# Fitting a minibinder to a DUF6538 domain-containing protein

This site posed a problem of mixed chemistry. The target, a DUF6538 domain-containing protein from Alphaproteobacteria, presented greasy side chains among charged ones, spread over helices, loops and a strand. A binder had to cover the hydrocarbon without leaving polar groups buried and unpaired. All structures and binding outcomes here were computed, and none was measured experimentally.

Target sequence: MRNYLLQLDGIFYYRRRVPADLRQHFACGVVCVSLRTKNASVAHKAVRLINDKVETQWLSLRLMHMELPIKCKTTVITEQPADDVPDIIEAAEIYLRLKRNDDKVFQRTARRNASYVAEAIGNKPITSYATNEAGQFRDWCFAKGMSVSSVKRVFNSVKTIINLTWSSRRPIRAGRTFVRKASL

Starting binder, 66 residues: DIRLAGYVTVELRNGNIAIIIRARDGDDYFWEIYMYNKKTGTLWEYAGDLDSDEALRVAKEIIRAQ

Computed backbone of the complex, before any changes:
């Protein structure tokens, strides 16, 4: 983990060299900001927050270099219906987008495993599966002729699809909160 | 506890807006990219769980595709 932390006379500073591709936008080749603290724990948290802002600014600058008419601005965004809970088939598609894996075998496997759940216990919102339905699904997998190791792999895949899809709604929620707070 | 750490918006020629969001989860960070169609009011997730290099690459791909 890169640590842009510098300490001089007990006081912590954020210090980071400006990359060569961005140097034209800065009068000095180094970003250096006092954190106004001698406490290392406070300093580490502050460095992360400042670095988040720096990384965001630098991404914007790099996109401007593309020689296209690009505006980096806050824009009003109308809320979309986001209260739909995906079913397992839809969740597999969300999962594949989140993983960004272009391997066609990986993609087909995820879709196949989701289809097994849909066939065995129904294509339902991912929040609606009951604990006893996990046992029904396991029994269905064995009845289909799967080995113990295959059933374990399918279960781990399905659990990952559900967990990652549900966790991803937090970023979507954050995006909606951002839109509302920014008066968009 | 995930919070918004920063964002960049890019207006595309087709009228869509790419919203590039940096999120922080404690010691971890990730980027997400949302697309917004101004005409229909539709918002959807284009890409998620990106590191900084991936966020830049995907954002460039979106801009080049227009």
């Amino acid at each position: 983990m890169r640590n842009y932390l510098l300490q001089l006379d007990g006081i912590f500073y954020y210090r980071r060299r400006v990359p060569a591709d961005l140097r034209q936008h800065f009068a000095c080749g180094v970003v250096c900001v006092s954190l106004r603290t001698k406490n290392a724990s406070v300093a580490h948290k502050a460095v992360r927050l400042i670095n988040d802002k720096v990384e965001t600014q630098w991404l914007s600058l790099r996109l401007m270099h593309m020689e296209l008419p690009i505006k980096c601005k806050t824009t009003v965004i109308t809320e979309q219906p986001a209260d739909d809970v995906p079913d397992i088939i839809e969740a597999a598609e969300i999962y594949l987008r989140l993983k960004r894996n272009d391997d066609k075998v990986f993609q087909r496997t995820a879709r196949r495993n989701a289809s097994y759940v849909a066939e065995a216990i129904g294509n339902k919102p991912i929040t609606s599966y009951a604990t006893n339905e996990a046992g029904q699904f396991r029994d269905w997998c064995f009845a289909k002729g799967m080995s113990v190791s295959s059933v374990k792999r399918v279960f781990n895949s399905v659990k990952t699809i559900i967990n990652l899809t549900w966790s991803s709604r937090r970023p979507i929620r954050a995006g909606r909160t951002f839109v509302r707070k920014a008066s968009l | 506890d995930i919070r918004l750490a920063g964002y960049v918006t890019v207006e595309l020629r087709n009228g869509n807006i790419a919203i590039i969001i940096r999120a922080r989860d404690g010691d971890d960070y990730f980027w997400e990219i949302y697309m917004y169609n101004k005409k229909t009011g539709t918002l959807w997730e284009y890409a998620g769980d990106l590191d900084s290099d991936e966020a830049l690459r995907v954002a460039k791909e979106i801009i080049r595709a227009q």

## 1. E11R

E11R was strongly disfavored by the calculation. Glu11, on the binder's first strand, had only grazed the target's Lys71, and the arginine mutant could not be placed reliably. A positive charge near lysine may have been unwelcome, but so slight a contact did not explain the size of the loss.

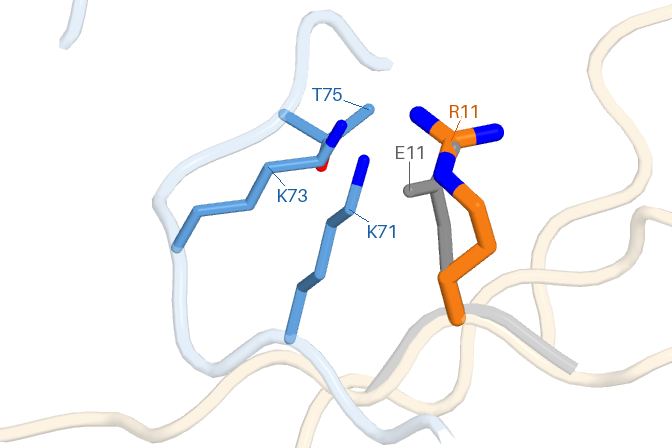
E11R laid onto the earlier pose near target Lys71, Lys73 and Thr75, with the old side chain gray, the new one orange and target residues blue. Here and below, any dashes link polar atoms that lie close in one sampled model; some don't hold up in repeat predictions, and the text doesn't count them.

## 2. R3Q+S52E+A59S

With R3Q+S52E+A59S, predicted binding was far weaker. Binder Arg3 and Ser52 had been marginal neighbors of target Leu49 and Glu55, while Ala59, in the binder's helix, lay against target Leu63. No dependable pose emerged. An acid beside Glu55 or a hydroxyl against leucine could have hurt, but the changes were not separated.

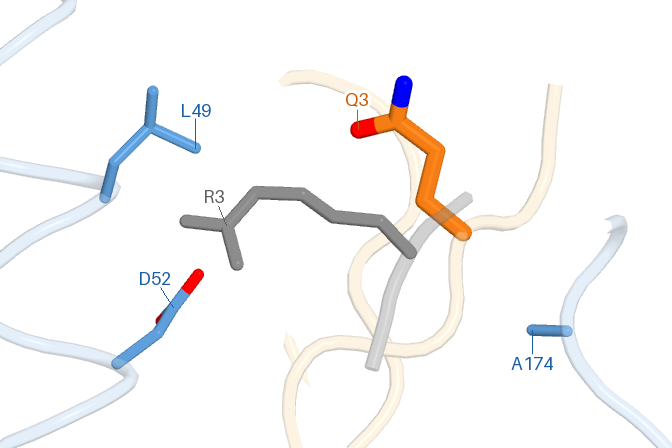
R3Q with target Leu49, Asp52 and Ala174.

## 3. G41D+T42A+K60R

G41D+T42A+K60R was favored by the calculation and became the best design so far. On the binder's fourth strand, Gly41 had lacked a stable contact, whereas Asp41 formed a salt bridge with target Lys99 and met Thr160 through packing and a backbone hydrogen bond. Position 42 remained unengaged, and Arg60 rested on target Met66 as the lysine had. The pose shifted, bringing binder Leu43 against target Leu164. The new charge pair was a plausible contributor, though the gain belonged to the changes jointly.

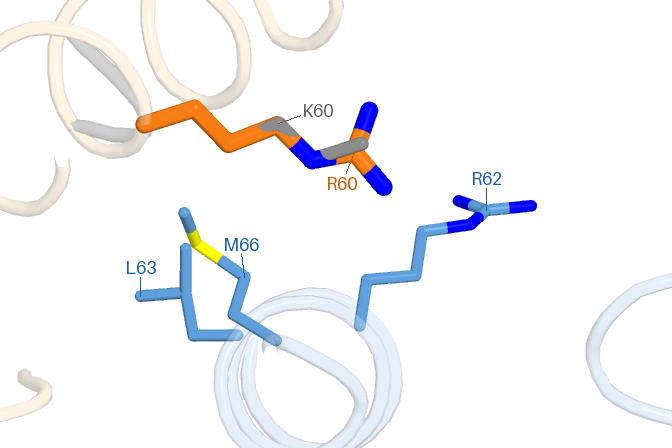
K60R beside target Arg62, Leu63 and Met66, with the old binder laid onto the new pose.

## 4. E11Y

E11Y was inferior by the score to the best design so far. Tyr11 kept the main-chain hydrogen bond that Glu11 now made with target Lys71, and added packing on Lys71 and Lys73. The binder moved, however. Its Glu32 found target Arg173, but its Tyr7, Thr9 and Tyr36 lost contacts with target Leu98, Arg100 and Lys99, respectively. Those losses apparently outweighed the gains.

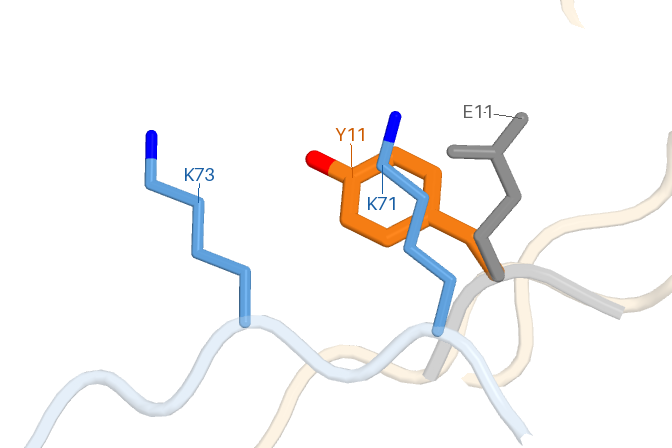
E11Y with target Lys71 and Lys73.

## 5. I21R

Predicted binding was much weaker with I21R. Ile21, on the binder's second strand, had touched target Ser168, and the arginine leaned on Trp166 in an altered pose. Binder Glu45 gained a salt bridge to target Arg176, but binder Leu4, Asp27 and Ile63 came away from target Ile77, Arg48 and Ile70. The long, charged side chain probably could not fit without displacing the binder.

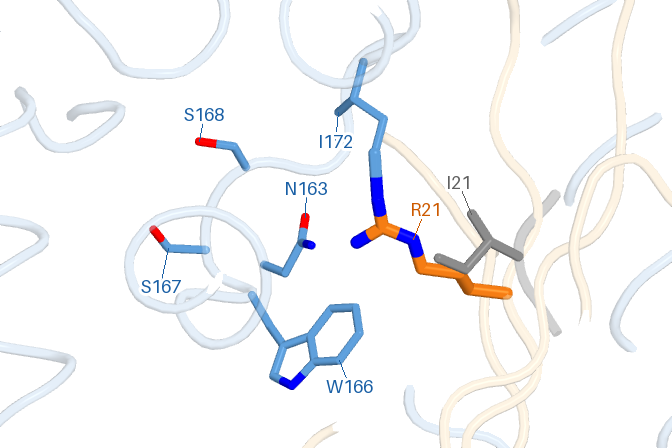
I21R among target Asn163, Trp166, Ser167, Ser168 and Ile172.

## 6. Y7T

Y7T left predicted binding about the same and was not kept. Binder Tyr7 had paired its backbone with target Thr75 and packed on Thr75, Ile77 and Leu98. Threonine gave up that packing and bonded to the backbone of Ile77 instead. The shifted pose loosened binder Leu4 and Ile63, but salt bridges from binder Asp25 and Asp28 to target Arg173 may have compensated.

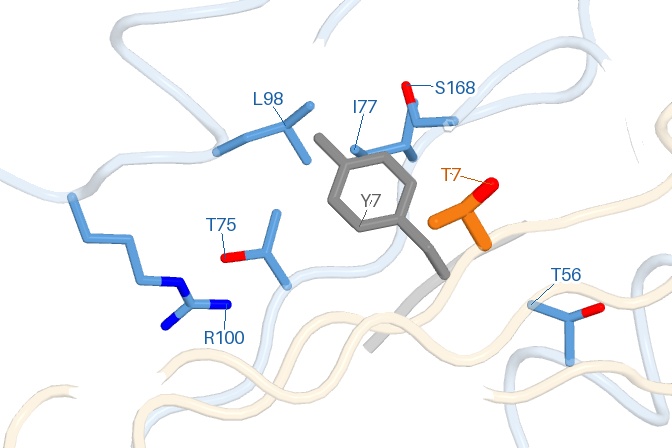
Y7T near target Thr75, Ile77, Leu98 and Arg100.

## 7. W31R+D49Y+R60V

The calculation heavily disfavored W31R+D49Y+R60V. Binder Trp31 had spread over Glu55, Thr56 and Leu59 on a target helix, Asp49 had brushed target Arg173, and Arg60 had covered target Met66. The mutant had no credible pose. Trading a broad aromatic face for a flexible cation was a likely cost, though it was not tested alone.

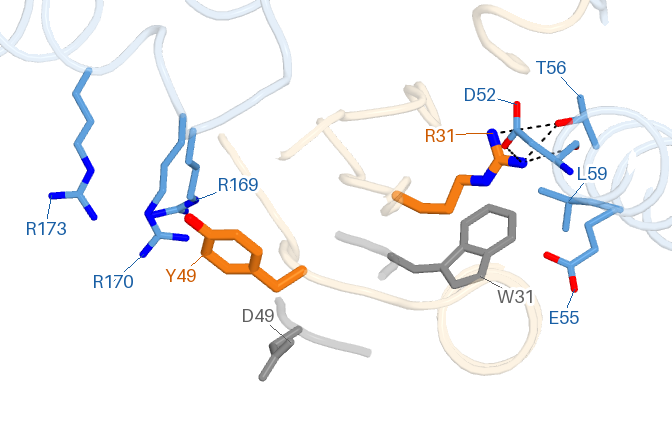
W31R and D49Y with target Glu55, Thr56, Leu59, Arg169, Arg170 and Arg173.

## 8. I63D

I63D proved far inferior by the score. Ile63, near the end of the binder's helix, had nestled among target Leu63, Met66, Leu68 and Ile70. With aspartate, the docking became uncertain. Burying a carboxylate strips away its water, and these nonpolar neighbors presumably offered nothing in return.

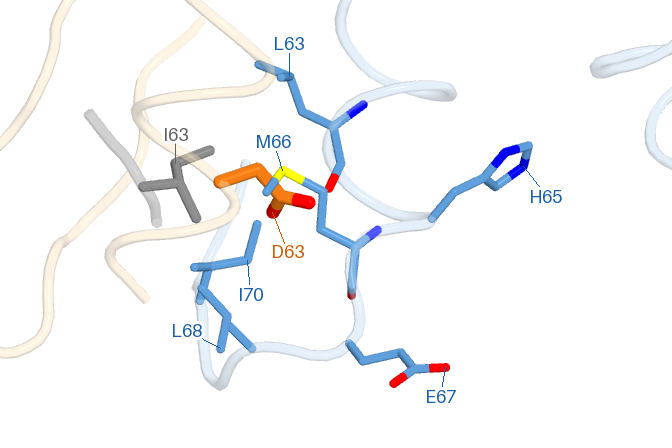
I63D laid onto the earlier pose among target Leu63, Met66, Leu68 and Ile70.

## 9. L56R

For L56R, predicted binding was sharply weaker. On the same helical face, binder Leu56 had packed against target Leu59, Arg62 and Leu63. No trustworthy complex was found for the mutant. Arginine probably both spoiled the leucine packing and brought a like charge toward Arg62.

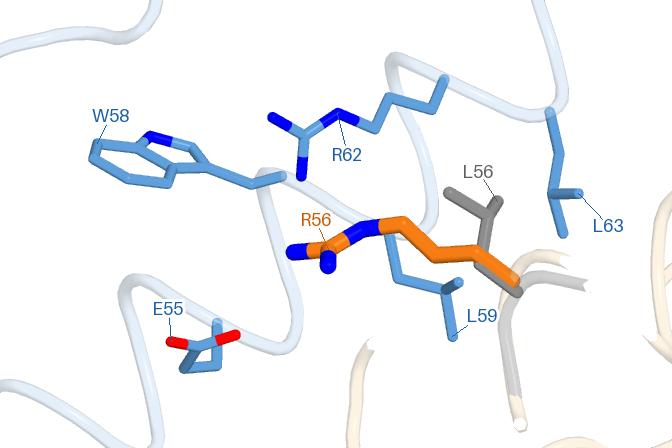
L56R laid onto the earlier pose near target Leu59, Arg62 and Leu63.

## 10. Y7F+D27G+I63Q

Y7F+D27G+I63Q was disfavored by a wide margin in the calculation, and its pose was unresolved. Phenylalanine retained the ring that binder Tyr7 had laid on the target's strand and Leu98. Glycine, however, removed the salt bridge from binder Asp27 to target Arg48, and glutamine put an amide where Ile63 had met hydrocarbon. The result fitted the lesson of I63D without isolating a cause.

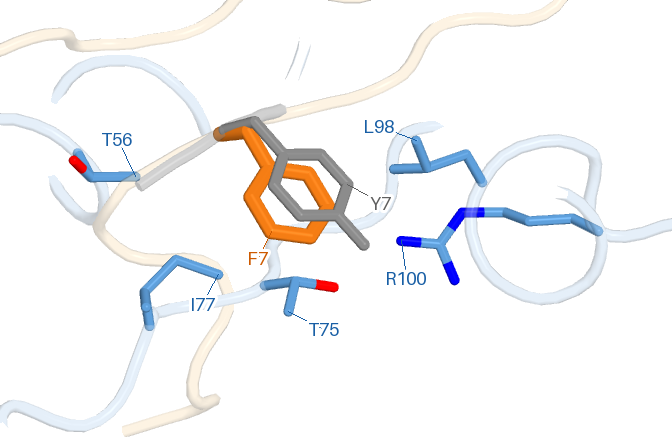
Y7F laid onto the earlier pose near target Thr75, Ile77 and Leu98.

## 11. R24N

R24N made predicted binding substantially weaker. Binder Arg24 had formed a salt bridge with target Asp52 while packing beside the like-charged Arg48. Asparagine held no lasting contact, and as the pose moved, binder Asp27 and Leu4 lost their packing on target Arg48 and Ile77. Arginine's reach and charge seemed worth the nearby repulsion.

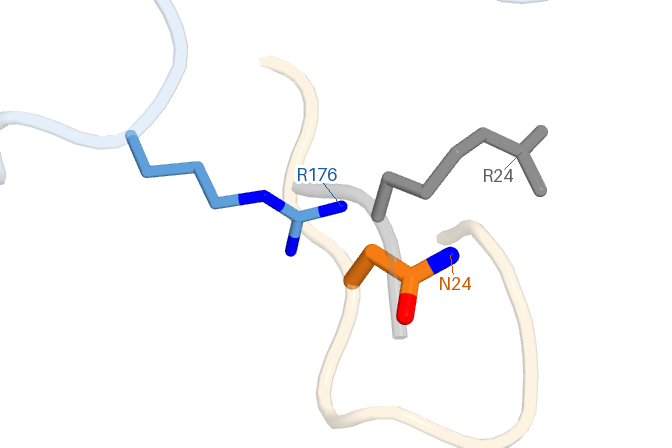
R24N with target Arg176, the old binder laid onto the new pose.

## 12. A5I+V8L+E11D

By the score, A5I+V8L+E11D was greatly inferior. Along the binder's first strand, Ala5 had sat against target Asp52, Val8 against Ser60 and Thr74, and Glu11 had paired with the backbone of Lys71. The mutant's placement was unreliable. Larger side chains may have crowded the interface, and aspartate tends to suit strands poorly, but their effects could not be distinguished.

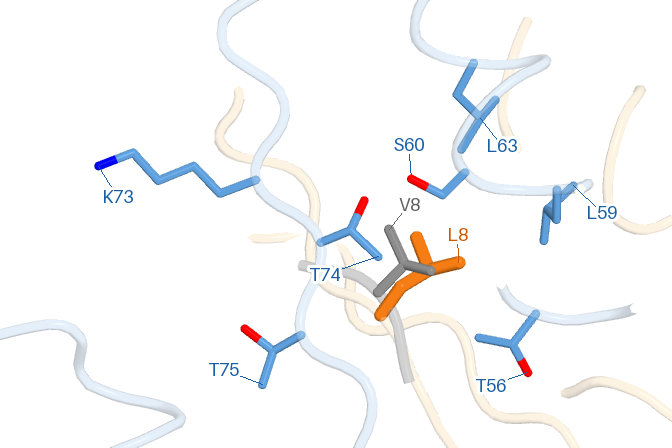
V8L with target Thr56, Leu59, Ser60, Leu63 and Thr74.

## 13. L43T

With L43T, predicted binding was stronger, and the change was carried forward into the best design so far. Binder Leu43 had packed on target Asn163 and Leu164, whereas threonine touched and hydrogen-bonded to Lys99. Binder Tyr34 now covered Leu164, and binder Ile2 and Arg3 engaged target Trp166, although Ile63 lost target Leu68. A compact, strand-friendly hydroxyl residue appeared to suit the lysine while leaving Leu164 to another partner.

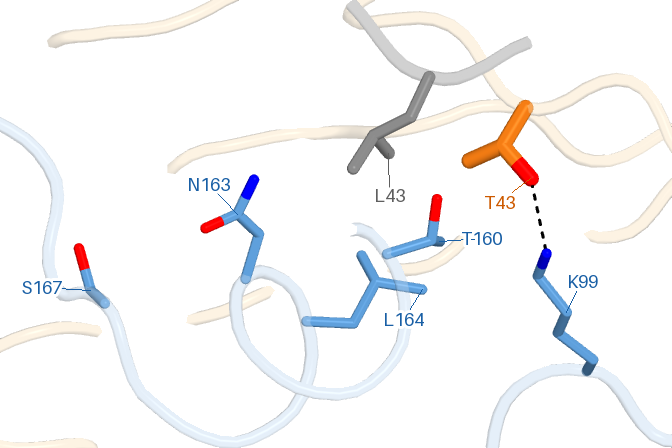
L43T with target Lys99, Thr160, Asn163 and Leu164.

## 14. V8A+T9I+W31Y

V8A+T9I+W31Y was severely disfavored by the calculation, with no convincing pose. Alanine shortened the binder side chain facing target Ser60 and Thr74. Isoleucine removed the hydroxyl of Thr9, which had packed on target Leu98 and hydrogen-bonded to Arg100. Tyrosine offered less surface than Trp31 to the target helix. Any of these could have contributed.

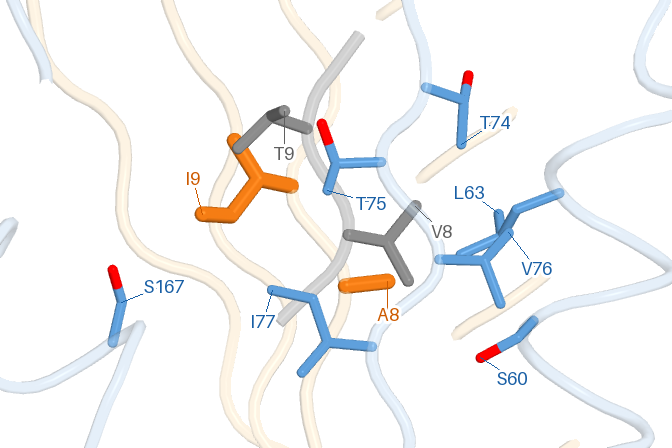
T9I and V8A with target Ser60, Thr74, Thr75, Val76 and Ile77.

## 15. Y34D

Predicted binding was weaker for Y34D. Tyr34, on the binder's third strand, had packed on target Leu164, while aspartate merely skimmed Arg176. In the shifted pose, binder Ile20 reached target Leu59, but binder residues 2 to 4 lost their contacts with target Thr165 and Trp166. The ring had probably helped seat this side of the binder.

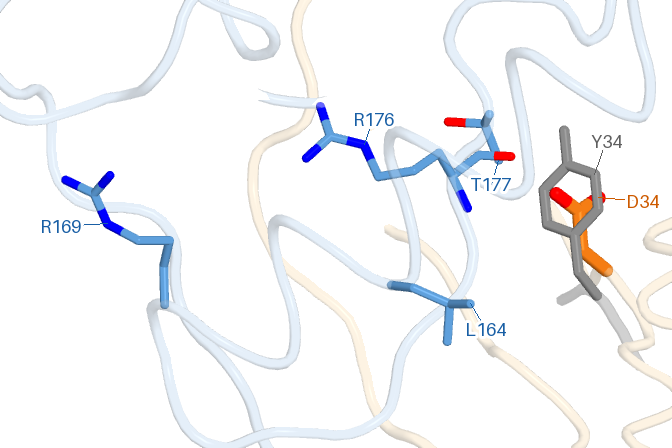
Y34D with target Leu164, Arg169 and Arg176.

## What the predictions favored

The best design overall carried G41D+T42A+L43T+K60R. It was superior to the start by the score, and its interface was modelled with confidence.

Final binder: DIRLAGYVTVELRNGNIAIIIRARDGDDYFWEIYMYNKKTDATWEYAGDLDSDEALRVAREIIRAQ

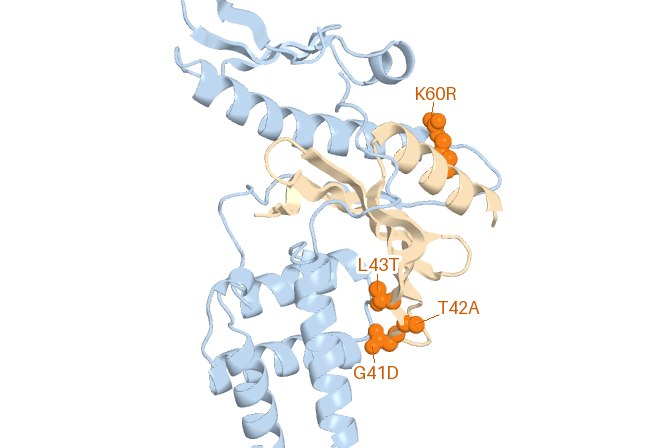
The final complex, with the target pale blue, the binder pale orange and side chains differing from the start as orange spheres.

The predictions favored nonpolar side chains at binder positions 56 and 63, against the target patch of Leu59, Leu63, Met66 and Ile70. They also favored Ile21 and Tyr34, both finally resting on target Leu164. A charged replacement at any of these four positions weakened predicted binding.

Polar groups were favored where they had partners: binder Arg24 with target Asp52, and binder Thr43 with target Lys99. Binder Arg22 and Asp27 also formed salt bridges, to target Asp52 and Arg48, though neither was tested alone. Asp41 ended up against target Phe106, so its earlier salt bridge was not a fixed requirement.

Binder Trp31, Val8 and Thr9 looked worth preserving, but were changed only in combinations. Position 7 tolerated tyrosine or threonine, each pairing with the target's backbone, while position 11 did better with glutamate than with arginine or tyrosine. Above all, the predictions argued against putting charge into hydrophobic packing, and against gaining a local contact at the cost of unseating the rest of the binder.